Interviewer: The target is a cupin from Streptomyces, possibly one domain of the protein: MTTPAHSPADESADVVSLDVLAQRLLSEAQASTAGRAGRTVAALPGLRATLIALHAGQELAEHQAPGAALLGCLTGWVRLATAEQEWALHQRTLIPIPPEPHRLIADTPAVVMLIVRLT

The starting design is a 65-residue minibinder: MEELYNKVEKLYEEYRETGDKKLLKKAYEILIKELSKEFPEEQVESIANFIMAMFGSFPDDYLNQ

Where do they meet?

Designer: The site spans target strands carrying Arg36, Arg48, Leu60 and Val116, and loops that include His63 to Pro66 and Leu118. The binder approaches with its first helix, its third helix and the loop that follows. Nothing here has been made or measured, so every structure and outcome is a prediction.

Interviewer: What does F58Q do, in the loop after helix 3?

Designer: It is predicted to be beneficial. Binder Phe58 lies against the target's Arg36, Leu54, Glu59 and Leu60. Glutamine stays against Arg36 and adds a hydrogen bond to the backbone of target Ala61, although binder Asp60 loses its salt bridge to Arg36. This partly polar patch may suit an amide better than a ring. The variant becomes the current lead.

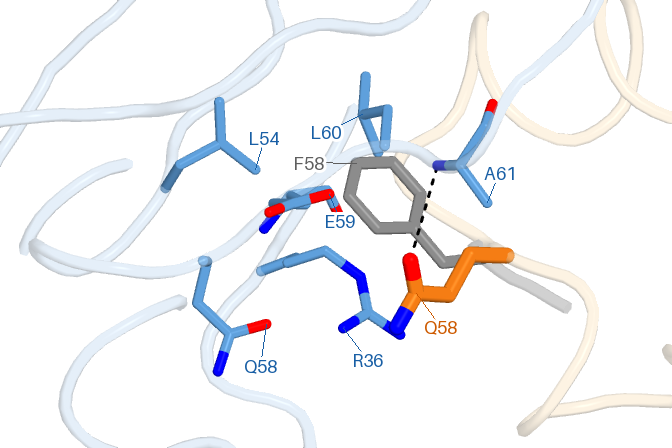
F58Q near target Arg36, Leu60 and Ala61, with the old side chain gray, the new one orange and target residues blue. Each close-up shows one of several predicted models, with close polar atoms joined by dashes; some don't hold up in repeat predictions, and the text doesn't count them.

Interviewer: And K21L, in helix 2?

Designer: The prediction is neutral. Neither lysine nor leucine makes lasting contact with the target, so removing the charge has little to act on. Lys21 stays.

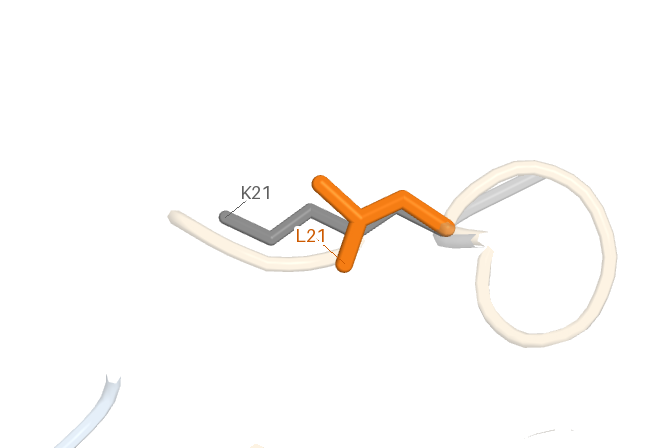
K21L, with no target residue close enough to draw.

Interviewer: What about F55K+G56P, where helix 3 ends?

Designer: That pair is predicted to be strongly deleterious and is dropped. In the current lead, the backbones of binder Phe55 and Gly56 hydrogen-bond to target Gly38 and Arg36. The variant has no reliable placement on the target. Proline restricts the backbone and lysine puts a charge in place of a hydrophobic ring; either could disturb this junction.

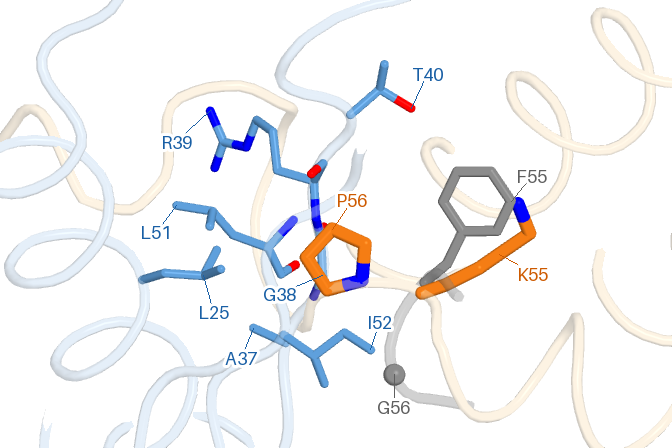
F55K+G56P laid onto the earlier pose, near target Ala37, Gly38, Arg39 and Ile52.

Interviewer: How does I47L fare, within helix 3?

Designer: It is predicted to be deleterious, so Ile47 stays. Both side chains touch target Pro66, but with leucine, binder Phe39 loses Pro66, Ser46 loses its backbone-to-backbone bond with target Gln64, and Phe50 loses target Ile97. The different branching may shift how the helix sits.

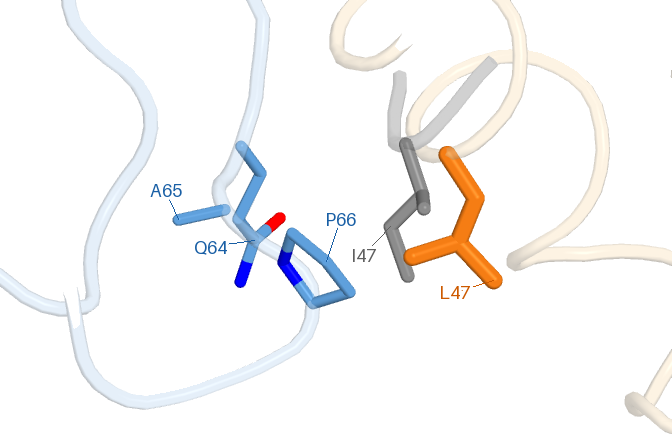
I47L beside target Gln64, Ala65 and Pro66.

Interviewer: Take S46G+G56A, in helix 3 and the following loop.

Designer: Together they are predicted to be beneficial, and both enter the current lead. Binder Gly46 keeps the backbone-to-backbone bond with target Gln64, giving up serine's additional hydrogen bond. Binder Ala56 keeps its backbone bond to target Arg36 and now nestles against Arg36 and Ala37, while Phe55 loses its bond to target Gly38. The methyl group plausibly fills a small space, but neither substitution can be credited alone.

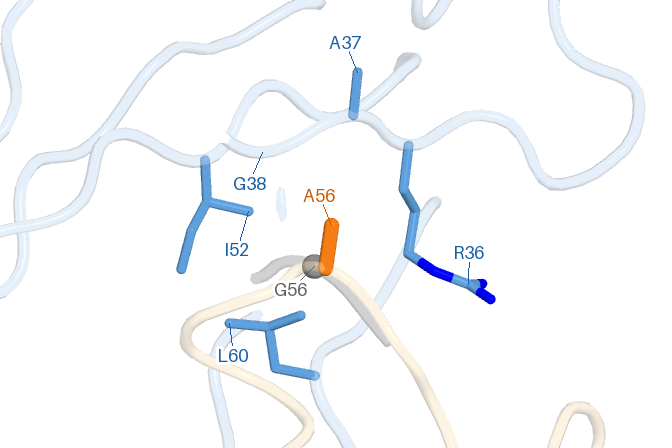
G56A among target Arg36, Ala37, Gly38 and Ile52.

Interviewer: What happens with Q43K+F50G, both in helix 3?

Designer: The pair comes out neutral in the prediction and is not kept. Binder residue 43 only grazes target Gln64 either way. Binder Phe50 fills a broad pocket lined by the target's His63 to Pro66, Ile97, His102, Leu114 and Val116, whereas glycine just skims His63 and Gln64. New contacts may compensate, as binder Ile51 reaches Pro66 and Ala53 reaches His63.

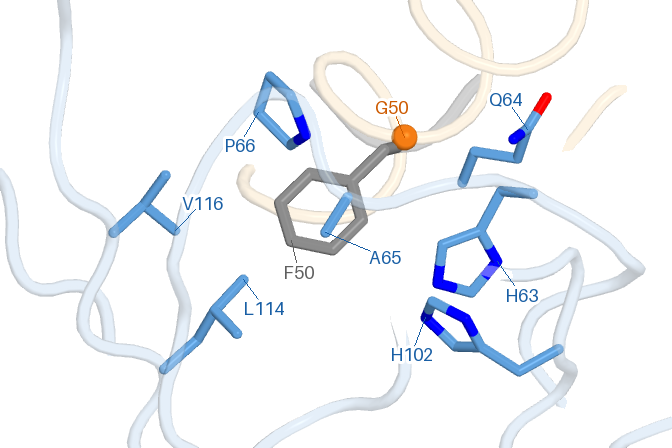
F50G facing target His63 to Pro66, His102, Leu114 and Val116.

Interviewer: And M54T, further along that helix?

Designer: Neutral is the prediction, so Met54 remains. It reaches the target's Arg48, Thr50, Leu114 and Val116, with a backbone hydrogen bond to Thr50. The shorter threonine touches only Thr50 and Leu114, and binder Gln58 loses its bond to target Ala61. Methionine's full reach appears dispensable.

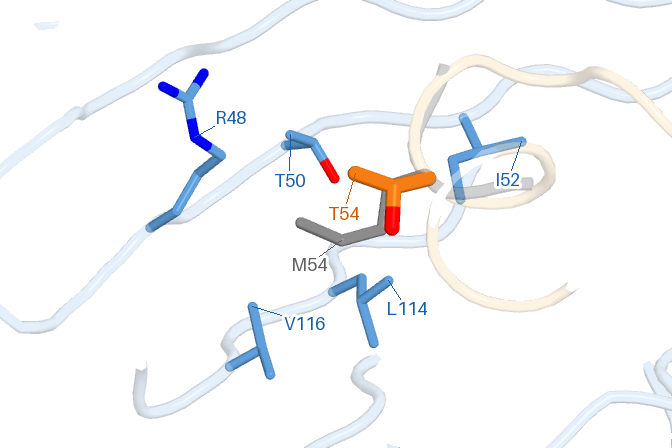
M54T near target Arg48, Thr50, Leu114 and Val116.

Interviewer: What do A56L+Q58R do to the binder's loop?

Designer: They are predicted to be strongly deleterious, and neither is retained. Binder Leu56 touches target Ala37, Gly38 and Ile52 but lacks alanine's backbone bond to Arg36. Binder Arg58 loses the bond to target Ala61 and brings a positive charge close to Arg36. Crowding, repulsion or both could be responsible.

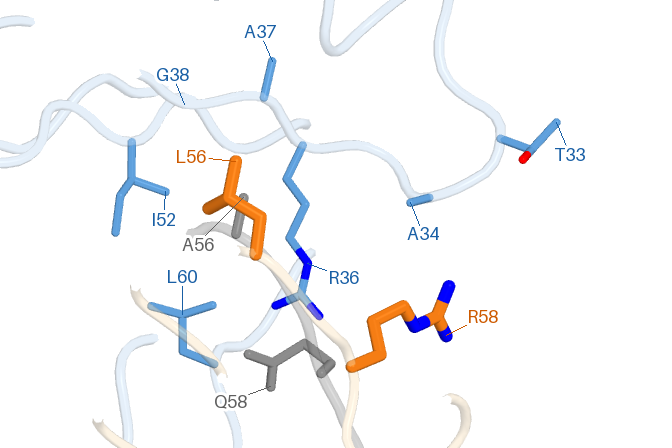
A56L+Q58R near target Arg36, Ala37, Gly38, Ile52 and Leu60.

Interviewer: How about Y5R+P59Y, in helix 1 and that loop?

Designer: The predicted effect is strongly deleterious. In the current lead, binder Tyr5 rests against target Arg48 and Leu118, and Pro59 against target Ala61. The variant finds no dependable binding position. Arginine might repel Arg48, and removing proline might loosen the loop, but the two cannot be separated. Both are discarded.

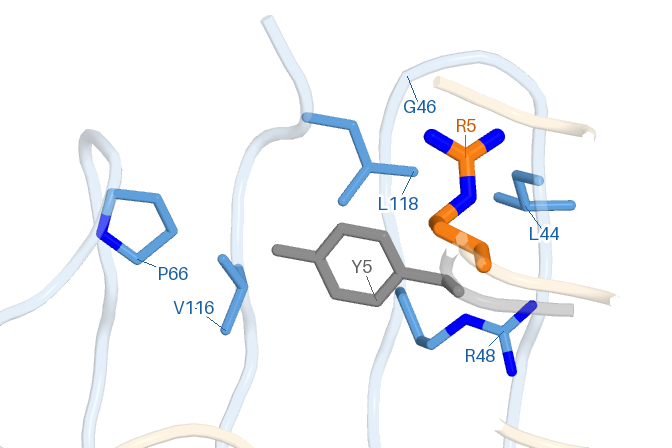
Y5R laid onto the earlier pose, near target Arg48, Val116 and Leu118.

Interviewer: What about F50Y+Q58N?

Designer: This variant is predicted to be strongly deleterious and is set aside. Binder Tyr50 keeps most of phenylalanine's pocket contacts but loses target Ile97. The shorter Asn58 touches target Arg36 without reaching Leu60 or Ala61. Binder Glu9 also loses its salt bridge to target Arg48, while Glu2 gains one. An awkwardly placed hydroxyl or a shortened amide could explain the result.

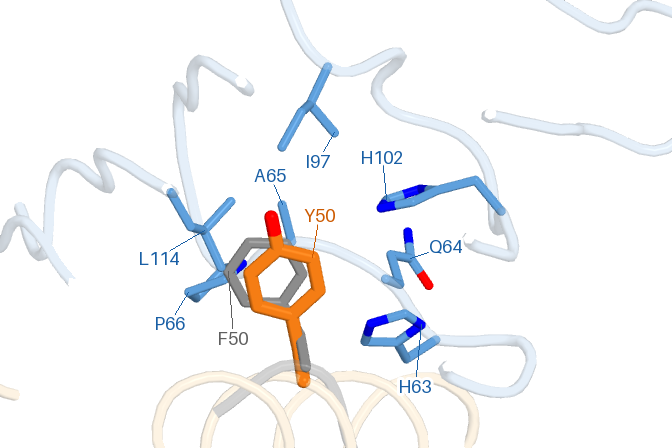
F50Y among target His63 to Pro66, Ile97, His102 and Leu114.

Interviewer: And I47L, now that the current lead carries Gly46 and Ala56?

Designer: Again it is predicted to be deleterious. Leucine still meets target Pro66, but binder Phe39 loses that residue as before, and Glu2 loses target Leu118. Ile47 stays, and seeing this in both backgrounds suggests that its shape matters.

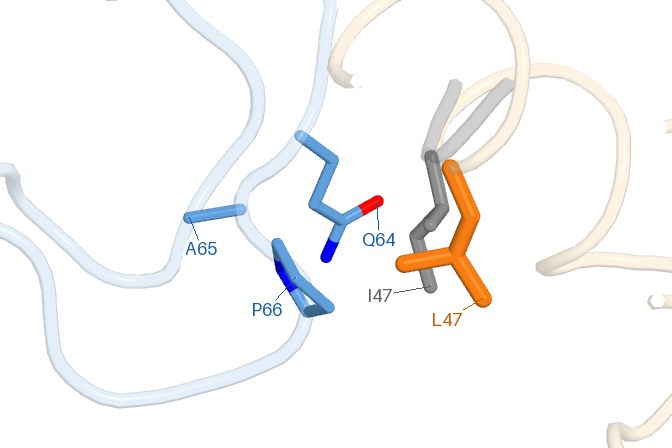
I47L next to target Gln64, Ala65 and Pro66.

Interviewer: What does Q43K do alone?

Designer: It is predicted to be neutral and is not adopted. Like glutamine, lysine only brushes target Gln64. Binder Gln58 loses its contacts with target Arg36 and Ala61 at no evident cost, a caution against resting too much on that hydrogen bond.

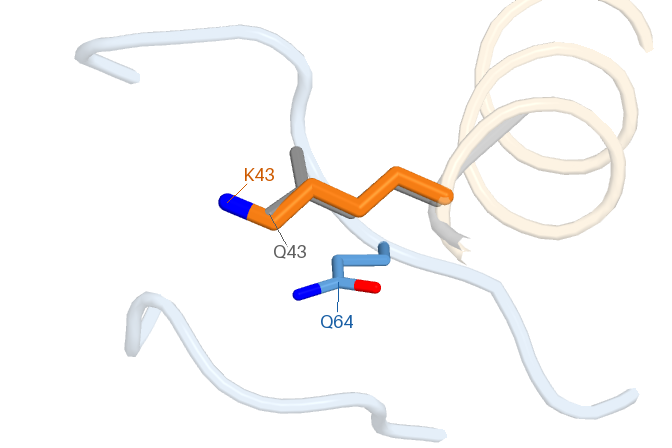
Q43K beside target Gln64.

Interviewer: Consider F50R+D61N, in helix 3 and the loop beyond.

Designer: A strongly deleterious effect is predicted, and the current lead stands. No trustworthy arrangement of the complex emerges. Arginine would bring charge into the partly hydrophobic pocket of binder Phe50, while asparagine cannot form the salt bridge between binder Asp61 and target Arg36. Either could be costly.

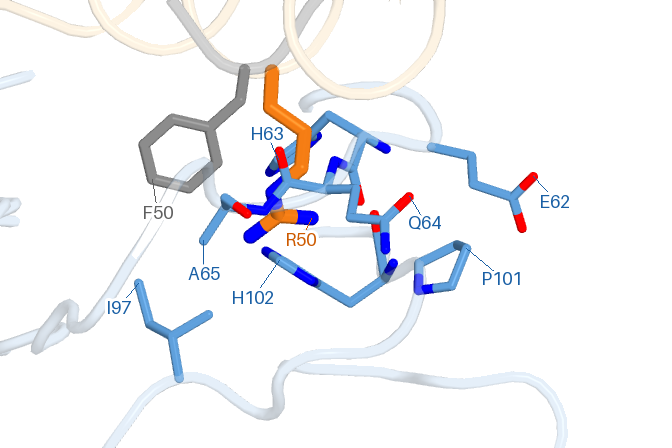
F50R laid onto the earlier pose, near target His63, Gln64, Ile97 and His102.

Interviewer: And E14Q, in helix 1?

Designer: That is predicted to be neutral. Neither side chain engages the target steadily, so this charge seems unimportant to the interface. Glu14 is kept.

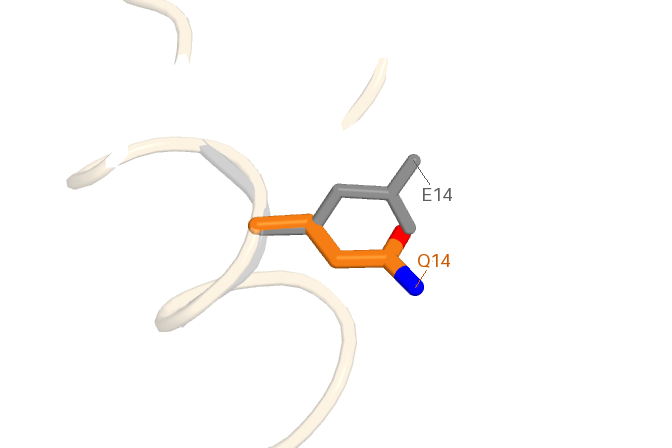
E14Q, with no target residue near enough to show.

Interviewer: How does F50H+A56K come out?

Designer: Strongly deleterious, by the prediction, so it goes no further. Its position on the target is too uncertain to read contacts from. Histidine makes the binder's pocket ring more polar, and lysine puts a long, positive side chain where binder Ala56 adjoins target Arg36. Both are plausible problems.

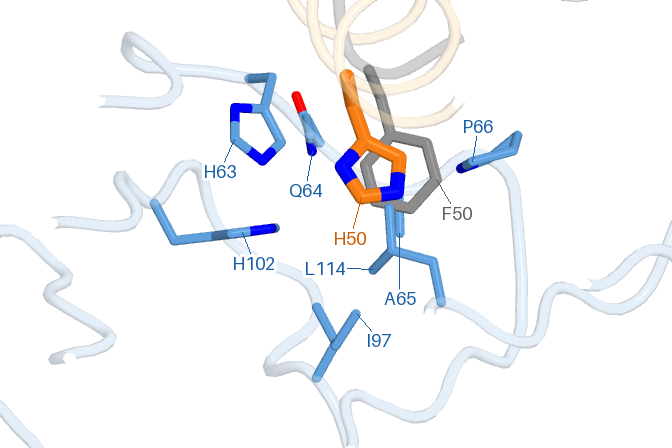
F50H laid onto the earlier pose, among target His63 to Pro66, Ile97 and His102.

Interviewer: What about F50G+S57L, in helix 3 and the adjoining loop?

Designer: The combination is predicted to be beneficial and becomes the current lead. Binder Gly50 again vacates the pocket, only skimming target His63 and Gln64. Binder Ser57 grazes target Arg36, while Leu57 has no stable contact. Elsewhere, binder Met1 gains target Pro66 and Leu118, and Glu9 loses its salt bridge to Arg48. These contacts don't explain the gain. F50G is neutral alongside Q43K, which hints that leucine contributes, but S57L is never seen alone.

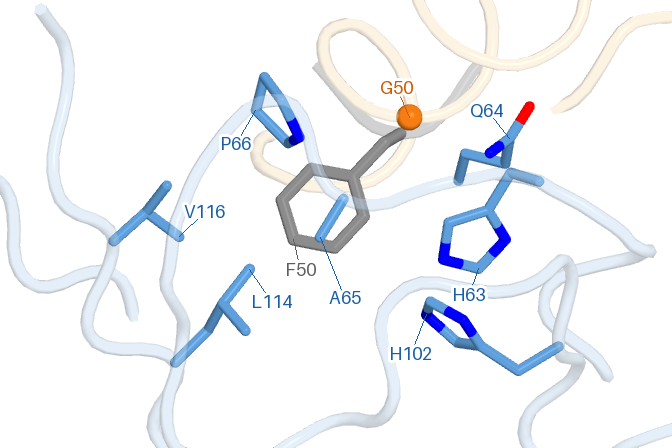
F50G opposite target His63 to Pro66, His102, Leu114 and Val116.

Interviewer: And R16E, in helix 1?

Designer: It is predicted to be beneficial and is carried forward. Binder Arg16 forms a salt bridge with target Glu28 but also sits near the positive Arg39. Glutamate makes no lasting contact. Binder Glu2 gains a backbone-to-backbone bond with target Thr119, while Tyr5 and Glu9 lose hydrogen bonds to target Thr40, and Tyr12 to Gly38. Relief of repulsion may let the helix settle differently.

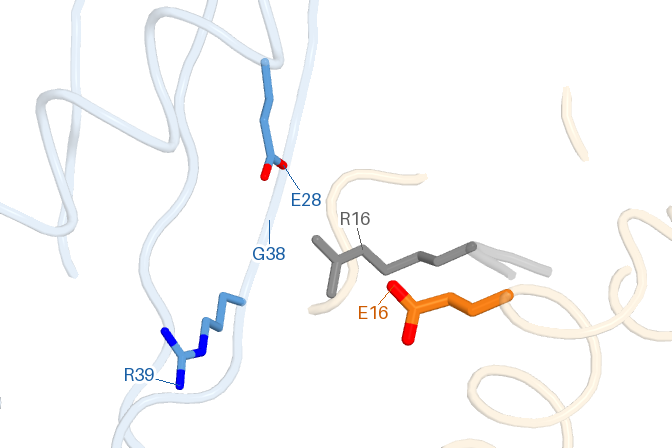
R16E near target Glu28, Gly38 and Arg39.

Interviewer: Which design is best overall?

Designer: The one carrying R16E+S46G+F50G+G56A+S57L+F58Q. It is predicted to be far better than the start, with a confidently modelled interface. Its sequence is: MEELYNKVEKLYEEYEETGDKKLLKKAYEILIKELSKEFPEEQVEGIANGIMAMFALQPDDYLNQ

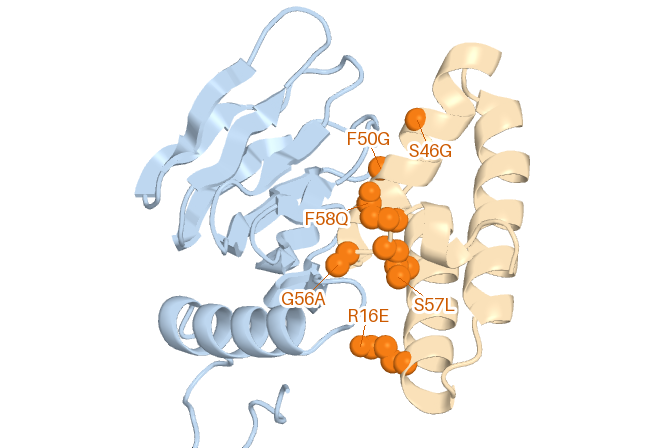
The final complex, with the target pale blue, the binder pale orange and side chains that differ from the start as orange spheres.

Interviewer: What does this target want from a binder?

Designer: The predictions favor a binder anchored along three stretches. At its beginning, Met1 and Tyr5 supply hydrophobic surface against target Leu118, while acidic Glu2 and polar Asn6 engage target Arg48. In helix 3, Gly46 bonds to the backbone of target Gln64, Ile47 and Ile51 cover Pro66, and Met54 meets Val116, though threonine is tolerated at 54. In the loop, small Ala56, polar Gln58 and acidic Asp61 surround target Arg36, with Gln58 also reaching Ala61.

They disfavor leucine at binder position 47 and suggest avoiding positive charge near the target's arginines. Variants with bulky residues or proline at 56, or with tyrosine, histidine or arginine at 50, all fare poorly, though each carries a second substitution. Phenylalanine and glycine both serve at 50, so filling that pocket appears optional.